# Reshaping a minibinder against a DUF4325 domain

The target is a DUF4325 domain-containing protein from an unclassified Elusimicrobiota bacterium. Its site combines helices with a short strand and a loop, and mixes hydrophobic side chains with several lysines.

Target sequence: MTDNNDTAARISIREVCGDAPLTGTSGIKIHKLIVSHWAASKSVEVDFAKVRPSPTFLHEAIGRLIGQFPKAEIVAKLRLSGLSALDKKTLNGIVVNQYHALVNAEKLKNRPRIIPKLKE

Starting binder: DFFLVMMFSALDAVEKAAKKGGQNAEKIIDKFFKAFEKFFDKDDKDFLKELKKNLKKLAKSLLN

Predicted structure:
Amino acid sequence: MTDNNDTAARISIREVCGDAPLTGTSGIKIHKLIVSHWAASKSVEVDFAKVRPSPTFLHEAIGRLIGQFPKAEIVAKLRLSGLSALDKKTLNGIVVNQYHALVNAEKLKNRPRIIPKLKE
Amino acid sequence: DFFLVMMFSALDAVEKAAKKGGQNAEKIIDKFFKAFEKFFDKDDKDFLKELKKNLKKLAKSLLN
Repeated sequence: MTDNNDTAARISIREVCGDAPLTGTSGIKIHKLIVSHWAASKSVEVDFAKVRPSPTFLHEAIGRLIGQFPKAEIVAKLRLSGLSALDKKTLNGIVVNQYHALVNAEKLKNRPRIIPKLKE
Repeated sequence: DFFLVMMFSALDAVEKAAKKGGQNAEKIIDKFFKAFEKFFDKDDKDFLKELKKNLKKLAKSLLN
């Protein structure tokens, strides 16, 4: 069982976070690790086995990627494993909400420019 | 894992429907899920049902 792609990195949530609560702070830590590996040209697998991530954790670790990277890049460079059925449902809602927020932000950019103070 | 591929393919379908401005996004979403139905396990059915529901809500929000 030999993978022929040695550029992949694996992040075990349980190993990285230990007994710490899987909340916003822990999520930011995982997010930074993902982005760091991508900057080093490594794809990433995040393993959720044997952990109970909060919705806030899932948002900060994974959901934030929606606004920062193209969807095609995320699909090419990220794999998630070990998610429970409940975690999949939770992450589904987060991803959809993040996409909705992104689209709404794009709509505001396309409106007539009435930005009296922000241009410096 | 097929989760991210399906999620983002579904979002692309909704985005294209919203950009065209004249198509029924619900029909596009139904067509998308019908095309992907054969690649899913029974264990993924609840996730897929919830995703479809969320995408239809999103589509309605994008169309007003």

The 64-residue binder meets this site with helices 1 and 3. Every structure and outcome here is computed, and none is measured. Each candidate carries one or more swaps and is compared with the template, the best design so far. Residues numbered up to 64 below are the binder's, and higher numbers are the target's.

## The two contact helices

Per the model, L4→I + F47→M probably enhances recognition of the target. In helix 1, I4 keeps target L80 and trades L78 for V75. In helix 3, M47 retains the phenylalanine's contacts with K88 and N92 and adds K89, perhaps because a flexible chain fits along lysine stems. Binder E50 also gains a salt bridge to K89, while N54 leaves V96. Neither swap can take sole credit, and both enter the template.

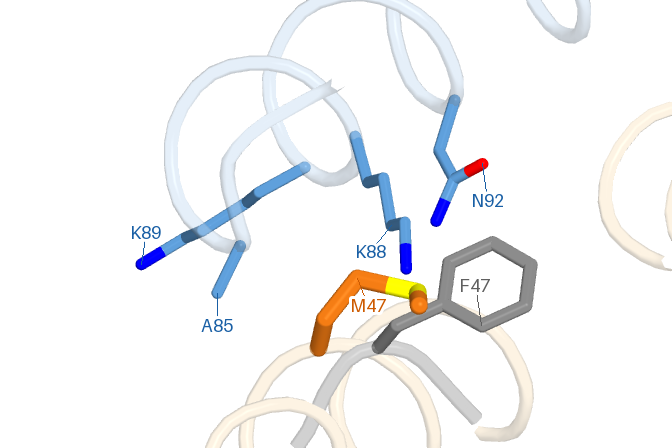
F47→M beside target A85, K88, K89 and N92, with the old side chain gray, the new one orange and target residues blue. These views use one predicted model apiece and draw its polar contacts as dashes; only those that persist from model to model count as bonds in the text.

Checked in silico, L11→A + F40→M + L58→Y + L62→I looks like a major downgrade, with no reliable binding pose. In the template, L11 rests on target K71 and Y99, L58 on V96, Y99 and H100, and L62 on V103. F40, in a loop, has no steady contact. Disturbing these leucines together plausibly undermines the packing around Y99, and the template stays.

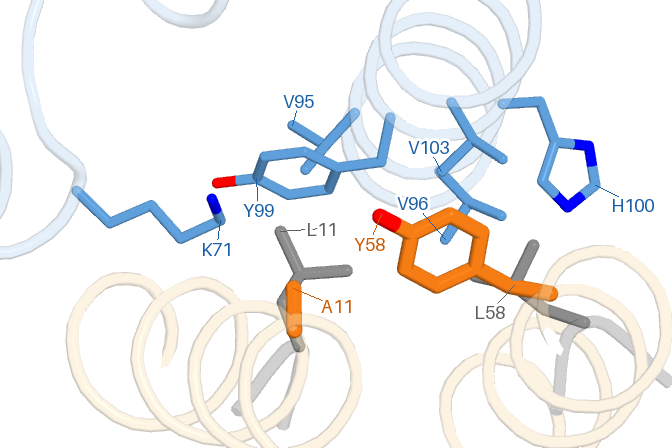
L58→Y and L11→A with target K71, V95, V96, Y99, H100 and V103.

## Positions 3 and 11 of helix 1

Predicted affinity for F3→Y is greatly improved. The ring still lies against target L80, L83, K88 and L91, but the tyrosine now hydrogen-bonds to N92, including its backbone. Binder D1 picks up S81, and M47 lets go of N92. This lone swap suggests that the pocket suits a ring with a polar tip. Y3 is carried forward.

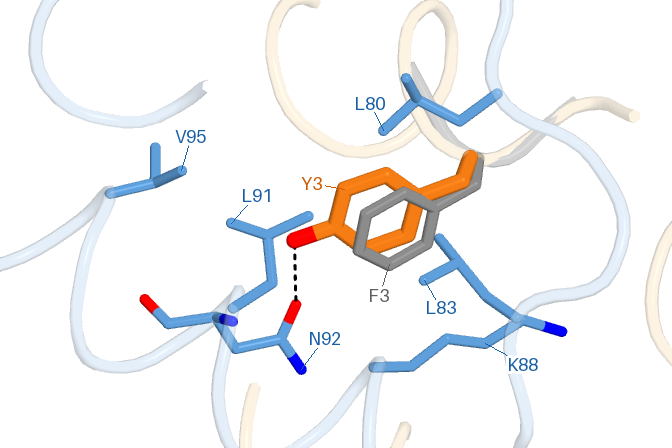
F3→Y among target L80, L83, K88, L91, N92 and V95.

Consider L11→S. Relative to the template, predicted affinity is sharply lowered, and the model cannot place the binder confidently. Serine is probably too short and polar to replace leucine against target K71 and Y99. The earlier alanine may likewise have been too small, and L11 stays.

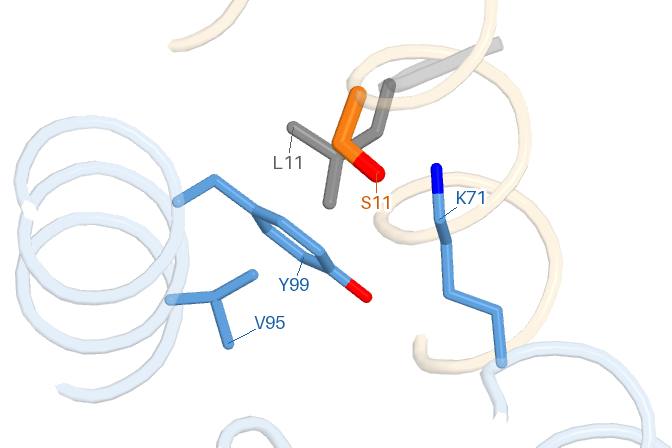
L11→S near target K71, V95 and Y99.

The computed effect of Y3→N + L51→D is strongly negative, again with no dependable pose. Asparagine can hydrogen-bond but lacks the ring that fills the pocket by target L80 and L91. Aspartate puts a charge where L51, in helix 3, lay against N92. Either could be responsible, and both are dropped.

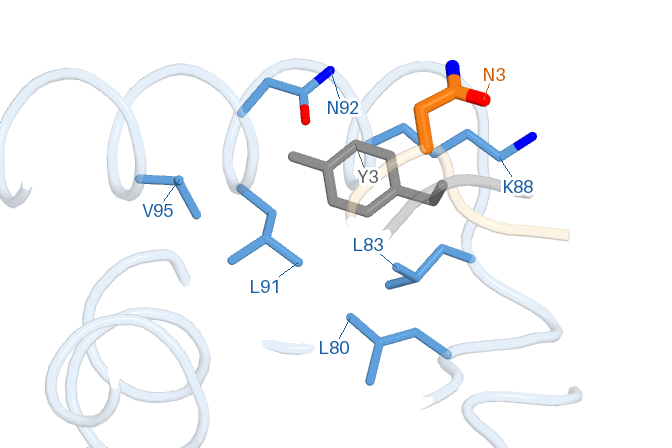
Y3→N with target L80, L83, K88, L91, N92 and V95.

## The N-terminus and the polar edge

Per the model, I4→L + E50→D probably leaves recognition intact. L4 keeps target L78 and L80 but loses V75. Where E50 only grazed K89, D50 packs against it and hydrogen-bonds to N92. Elsewhere, binder D46 gains a salt bridge to K89, while Y3 loses L80. Gains and losses may cancel, and the template is unchanged.

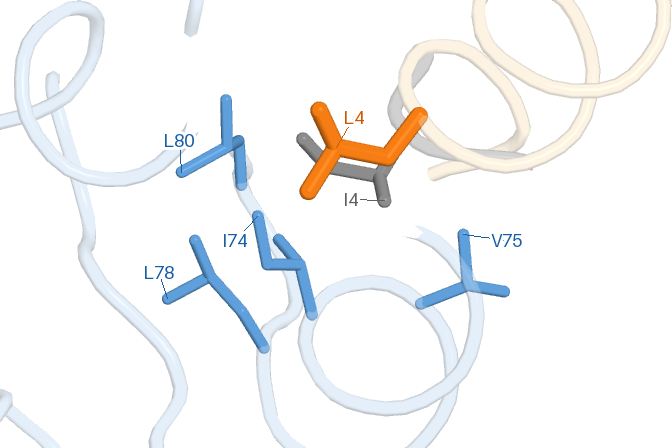
I4→L beside target I74, V75, L78 and L80.

In silico, D1→S + N54→E looks like an upgrade. At the binder's tip, D1 lay against target L80 and S81, whereas S1 only brushes L80. In helix 3, N54 had no steady partner, and E54 just skims N92, G93 and V96. These faint contacts do not explain the gain. Both swaps join the template.

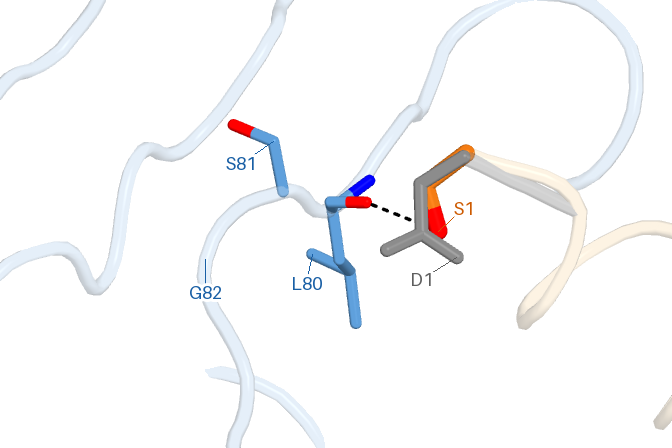
D1→S near target L80, S81 and G82.

Predicted affinity for D46→L is essentially unaltered. The helix 3 aspartate only grazes target K89 in this template, and leucine finds no lasting partner. The charge appears dispensable, though D46 is kept.

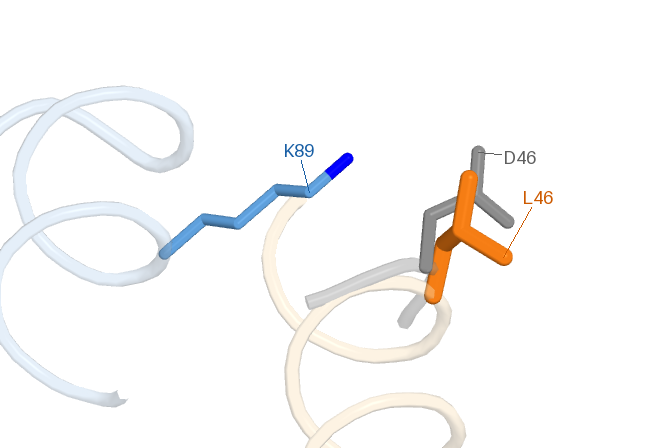
D46→L next to target K89.

With D12→E + E54→A, modelled affinity is neither appreciably raised nor lowered. E12, in helix 1, loses the aspartate's salt bridge to target K71, and A54 gives up its light touch on N92, G93 and V96. Neither interaction seems essential, perhaps because exposed polar groups are about as well served by water. The template stands.

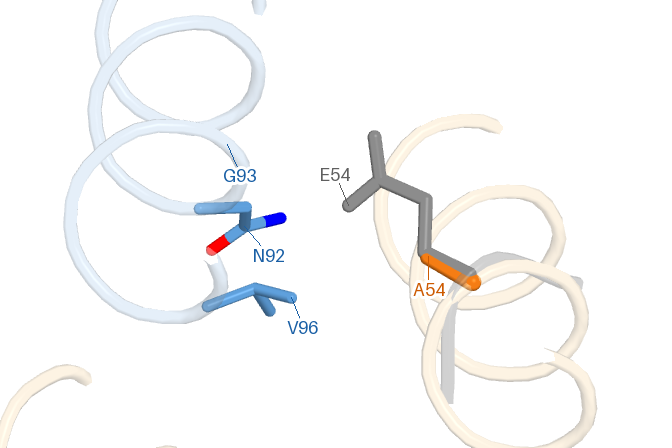
E54→A with target N92, G93 and V96.

## The nonpolar faces of helices 1 and 3

The predicted effect of V5→K + M7→L is positive. V5 hardly reached target V75, but K5 packs against it, presumably through its long hydrocarbon stem. L7 keeps the methionine's contact with V95 and adds N92. Binder Y3 shifts its backbone hydrogen bond from target N92 to K88. Fuller packing along helix 1 may explain the gain, and the pair is adopted.

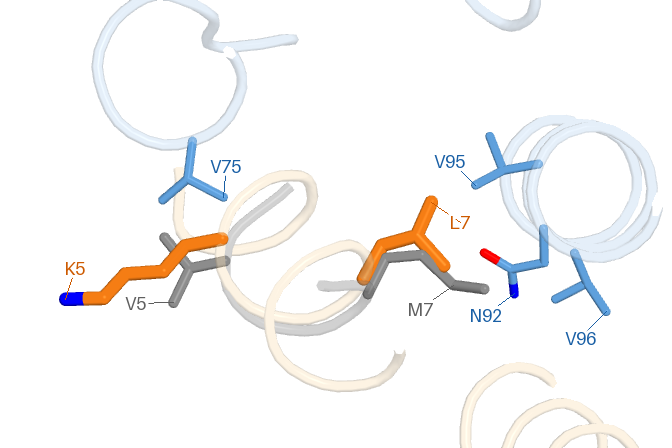
M7→L and V5→K with target V75, N92, V95 and V96.

Per the model, Y3→H + L51→Y probably leaves recognition about where it was. The smaller H3 keeps target K88, L91 and a hydrogen bond to N92, but loses L80, L83 and the bond to K88's backbone. Y51 adds V96 to the leucine's N92 contact, and binder L7 reaches L91. These gains may offset the shrunken ring, so histidine alone is not shown to equal tyrosine. Neither swap is kept.

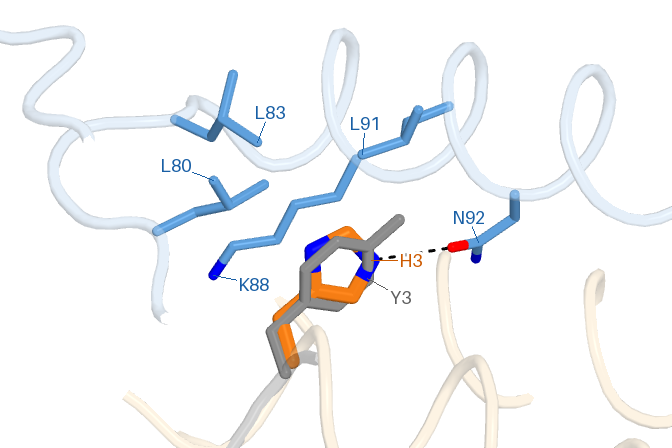
Y3→H among target L80, L83, K88, L91 and N92.

Checked in silico, L51→I + L58→A looks like a severe downgrade, and no trustworthy pose emerges. Alanine removes most of the side chain that covered target Y99 and H100. Isoleucine, branched close to the backbone, may sit less well than leucine against N92. The effects cannot be separated, and both leucines remain.

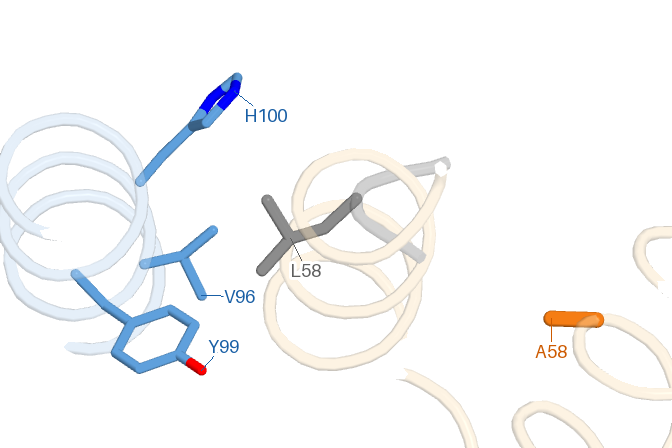
L58→A, laid onto the template's pose, with target V96, Y99 and H100.

Predicted affinity for F8→M + F33→I + L51→F + A59→V is improved. M8 holds the phenylalanine's patch of target I66, K71, I74 and V75 but releases V95, while F51 stays on N92. Positions 33, in helix 2, and 59, in helix 3, make no steady contact before or after. Binder I4 gains I74, L11 gains V95 and L58 gains V96, although E50 loses its salt bridge to K89. The helices may be settling more snugly, but no single swap can be credited. All four are carried forward.

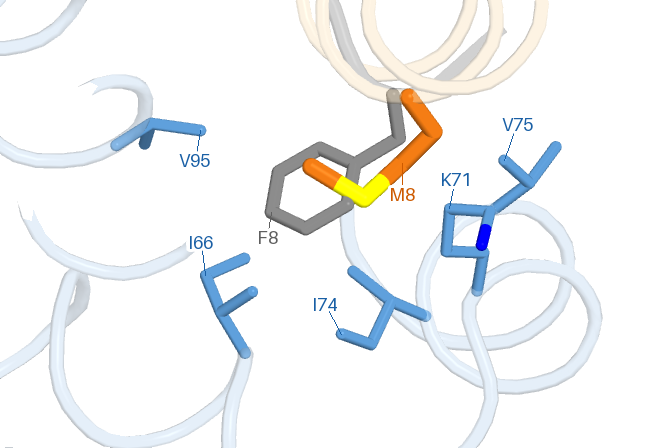
F8→M against target I66, K71, I74, V75 and V95.

## The pocket and the periphery

Consider F2→M + K57→Q. Predicted affinity is about the same as the template's. Position 2, in helix 1, and position 57, in helix 3, have no steady target contact with either side chain, which likely explains the indifference. The swaps are set aside.

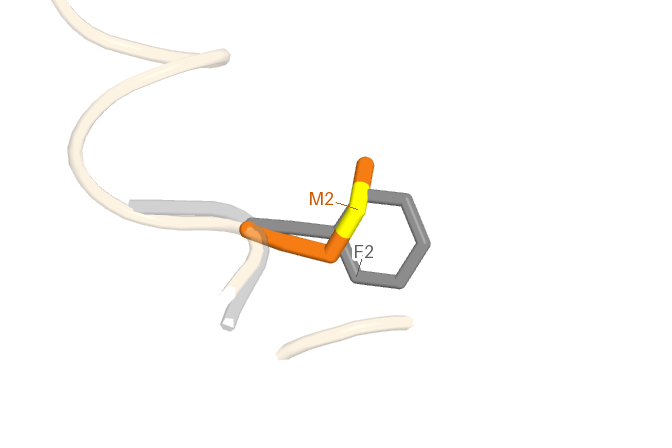
F2→M, with no target residue close enough to be drawn.

The modelled effect of Y3→Q + D12→T + E50→R + E54→L is strongly negative, leaving no confident placement. Glutamine removes the ring from the pocket by target L80 and L91, threonine cannot form the K71 salt bridge, and arginine brings positive charge near K89. Leucine replaces a glutamate that only skimmed N92 and G93. Since positions 12 and 54 tolerated other changes, the lost ring is a leading but unproven suspect. The template stays.

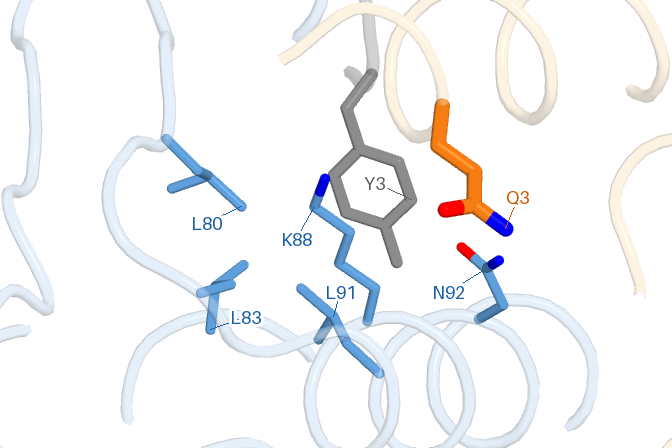
Y3→Q with target L80, L83, K88, L91 and N92.

Per the model, K49→E + E54→D probably leaves recognition intact. In helix 3, position 49 has no steady partner with either charge, and D54 trades a faint touch on target N92 and G93 for one on V96. Both appear peripheral, and neither is adopted.

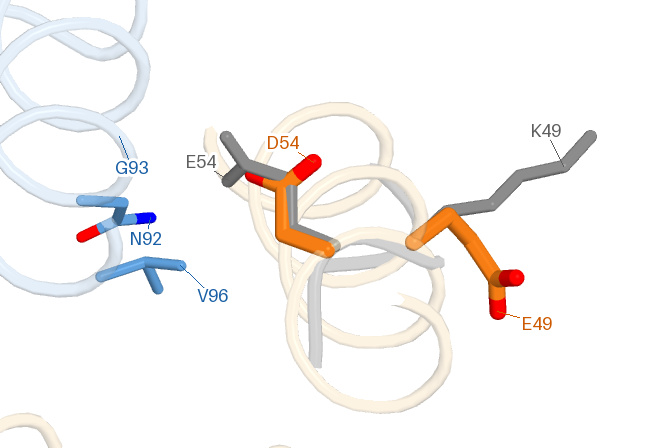
E54→D and K49→E with target N92, G93 and V96.

## The whole interface

The best design overall is the template produced by F8→M + F33→I + L51→F + A59→V. It is predicted to bind far better than the start, with a confidently modelled interface.

Final binder: SFYIKMLMSALDAVEKAAKKGGQNAEKIIDKFIKAFEKFFDKDDKDMLKEFKKELKKLVKSLLN

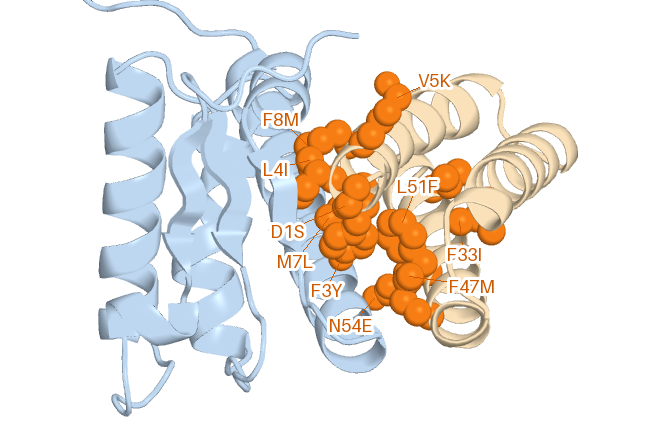
The final complex, with the target pale blue, the binder pale orange and side chains that differ from the start as orange spheres.

The predictions favor a ring with a polar tip at binder position 3, best tyrosine, packed against target L80, L83, K88 and L91 and hydrogen-bonded to N92. They also favor leucine at 11, against K71, V95 and Y99. These two positions have the clearest evidence, from single swaps.

Evidence from combined swaps favors continuous packing around them. In helix 1, I4, the stem of K5, L7 and M8 cover the target surface from I66 and V75 to L80 and V95. In helix 3, M47 lies along K88 and K89, a leucine or aromatic ring at 51 meets N92, L58 covers V96, Y99 and H100, and L62 meets V103.

Binder D12, D44 and D46 pair with target K71, K88 and K89, though the charges tested at this edge seem secondary. The predictions argue against a small residue at 11 and, less conclusively, against an amide replacing the ring at 3, aspartate or isoleucine at 51, and alanine or tyrosine at 58.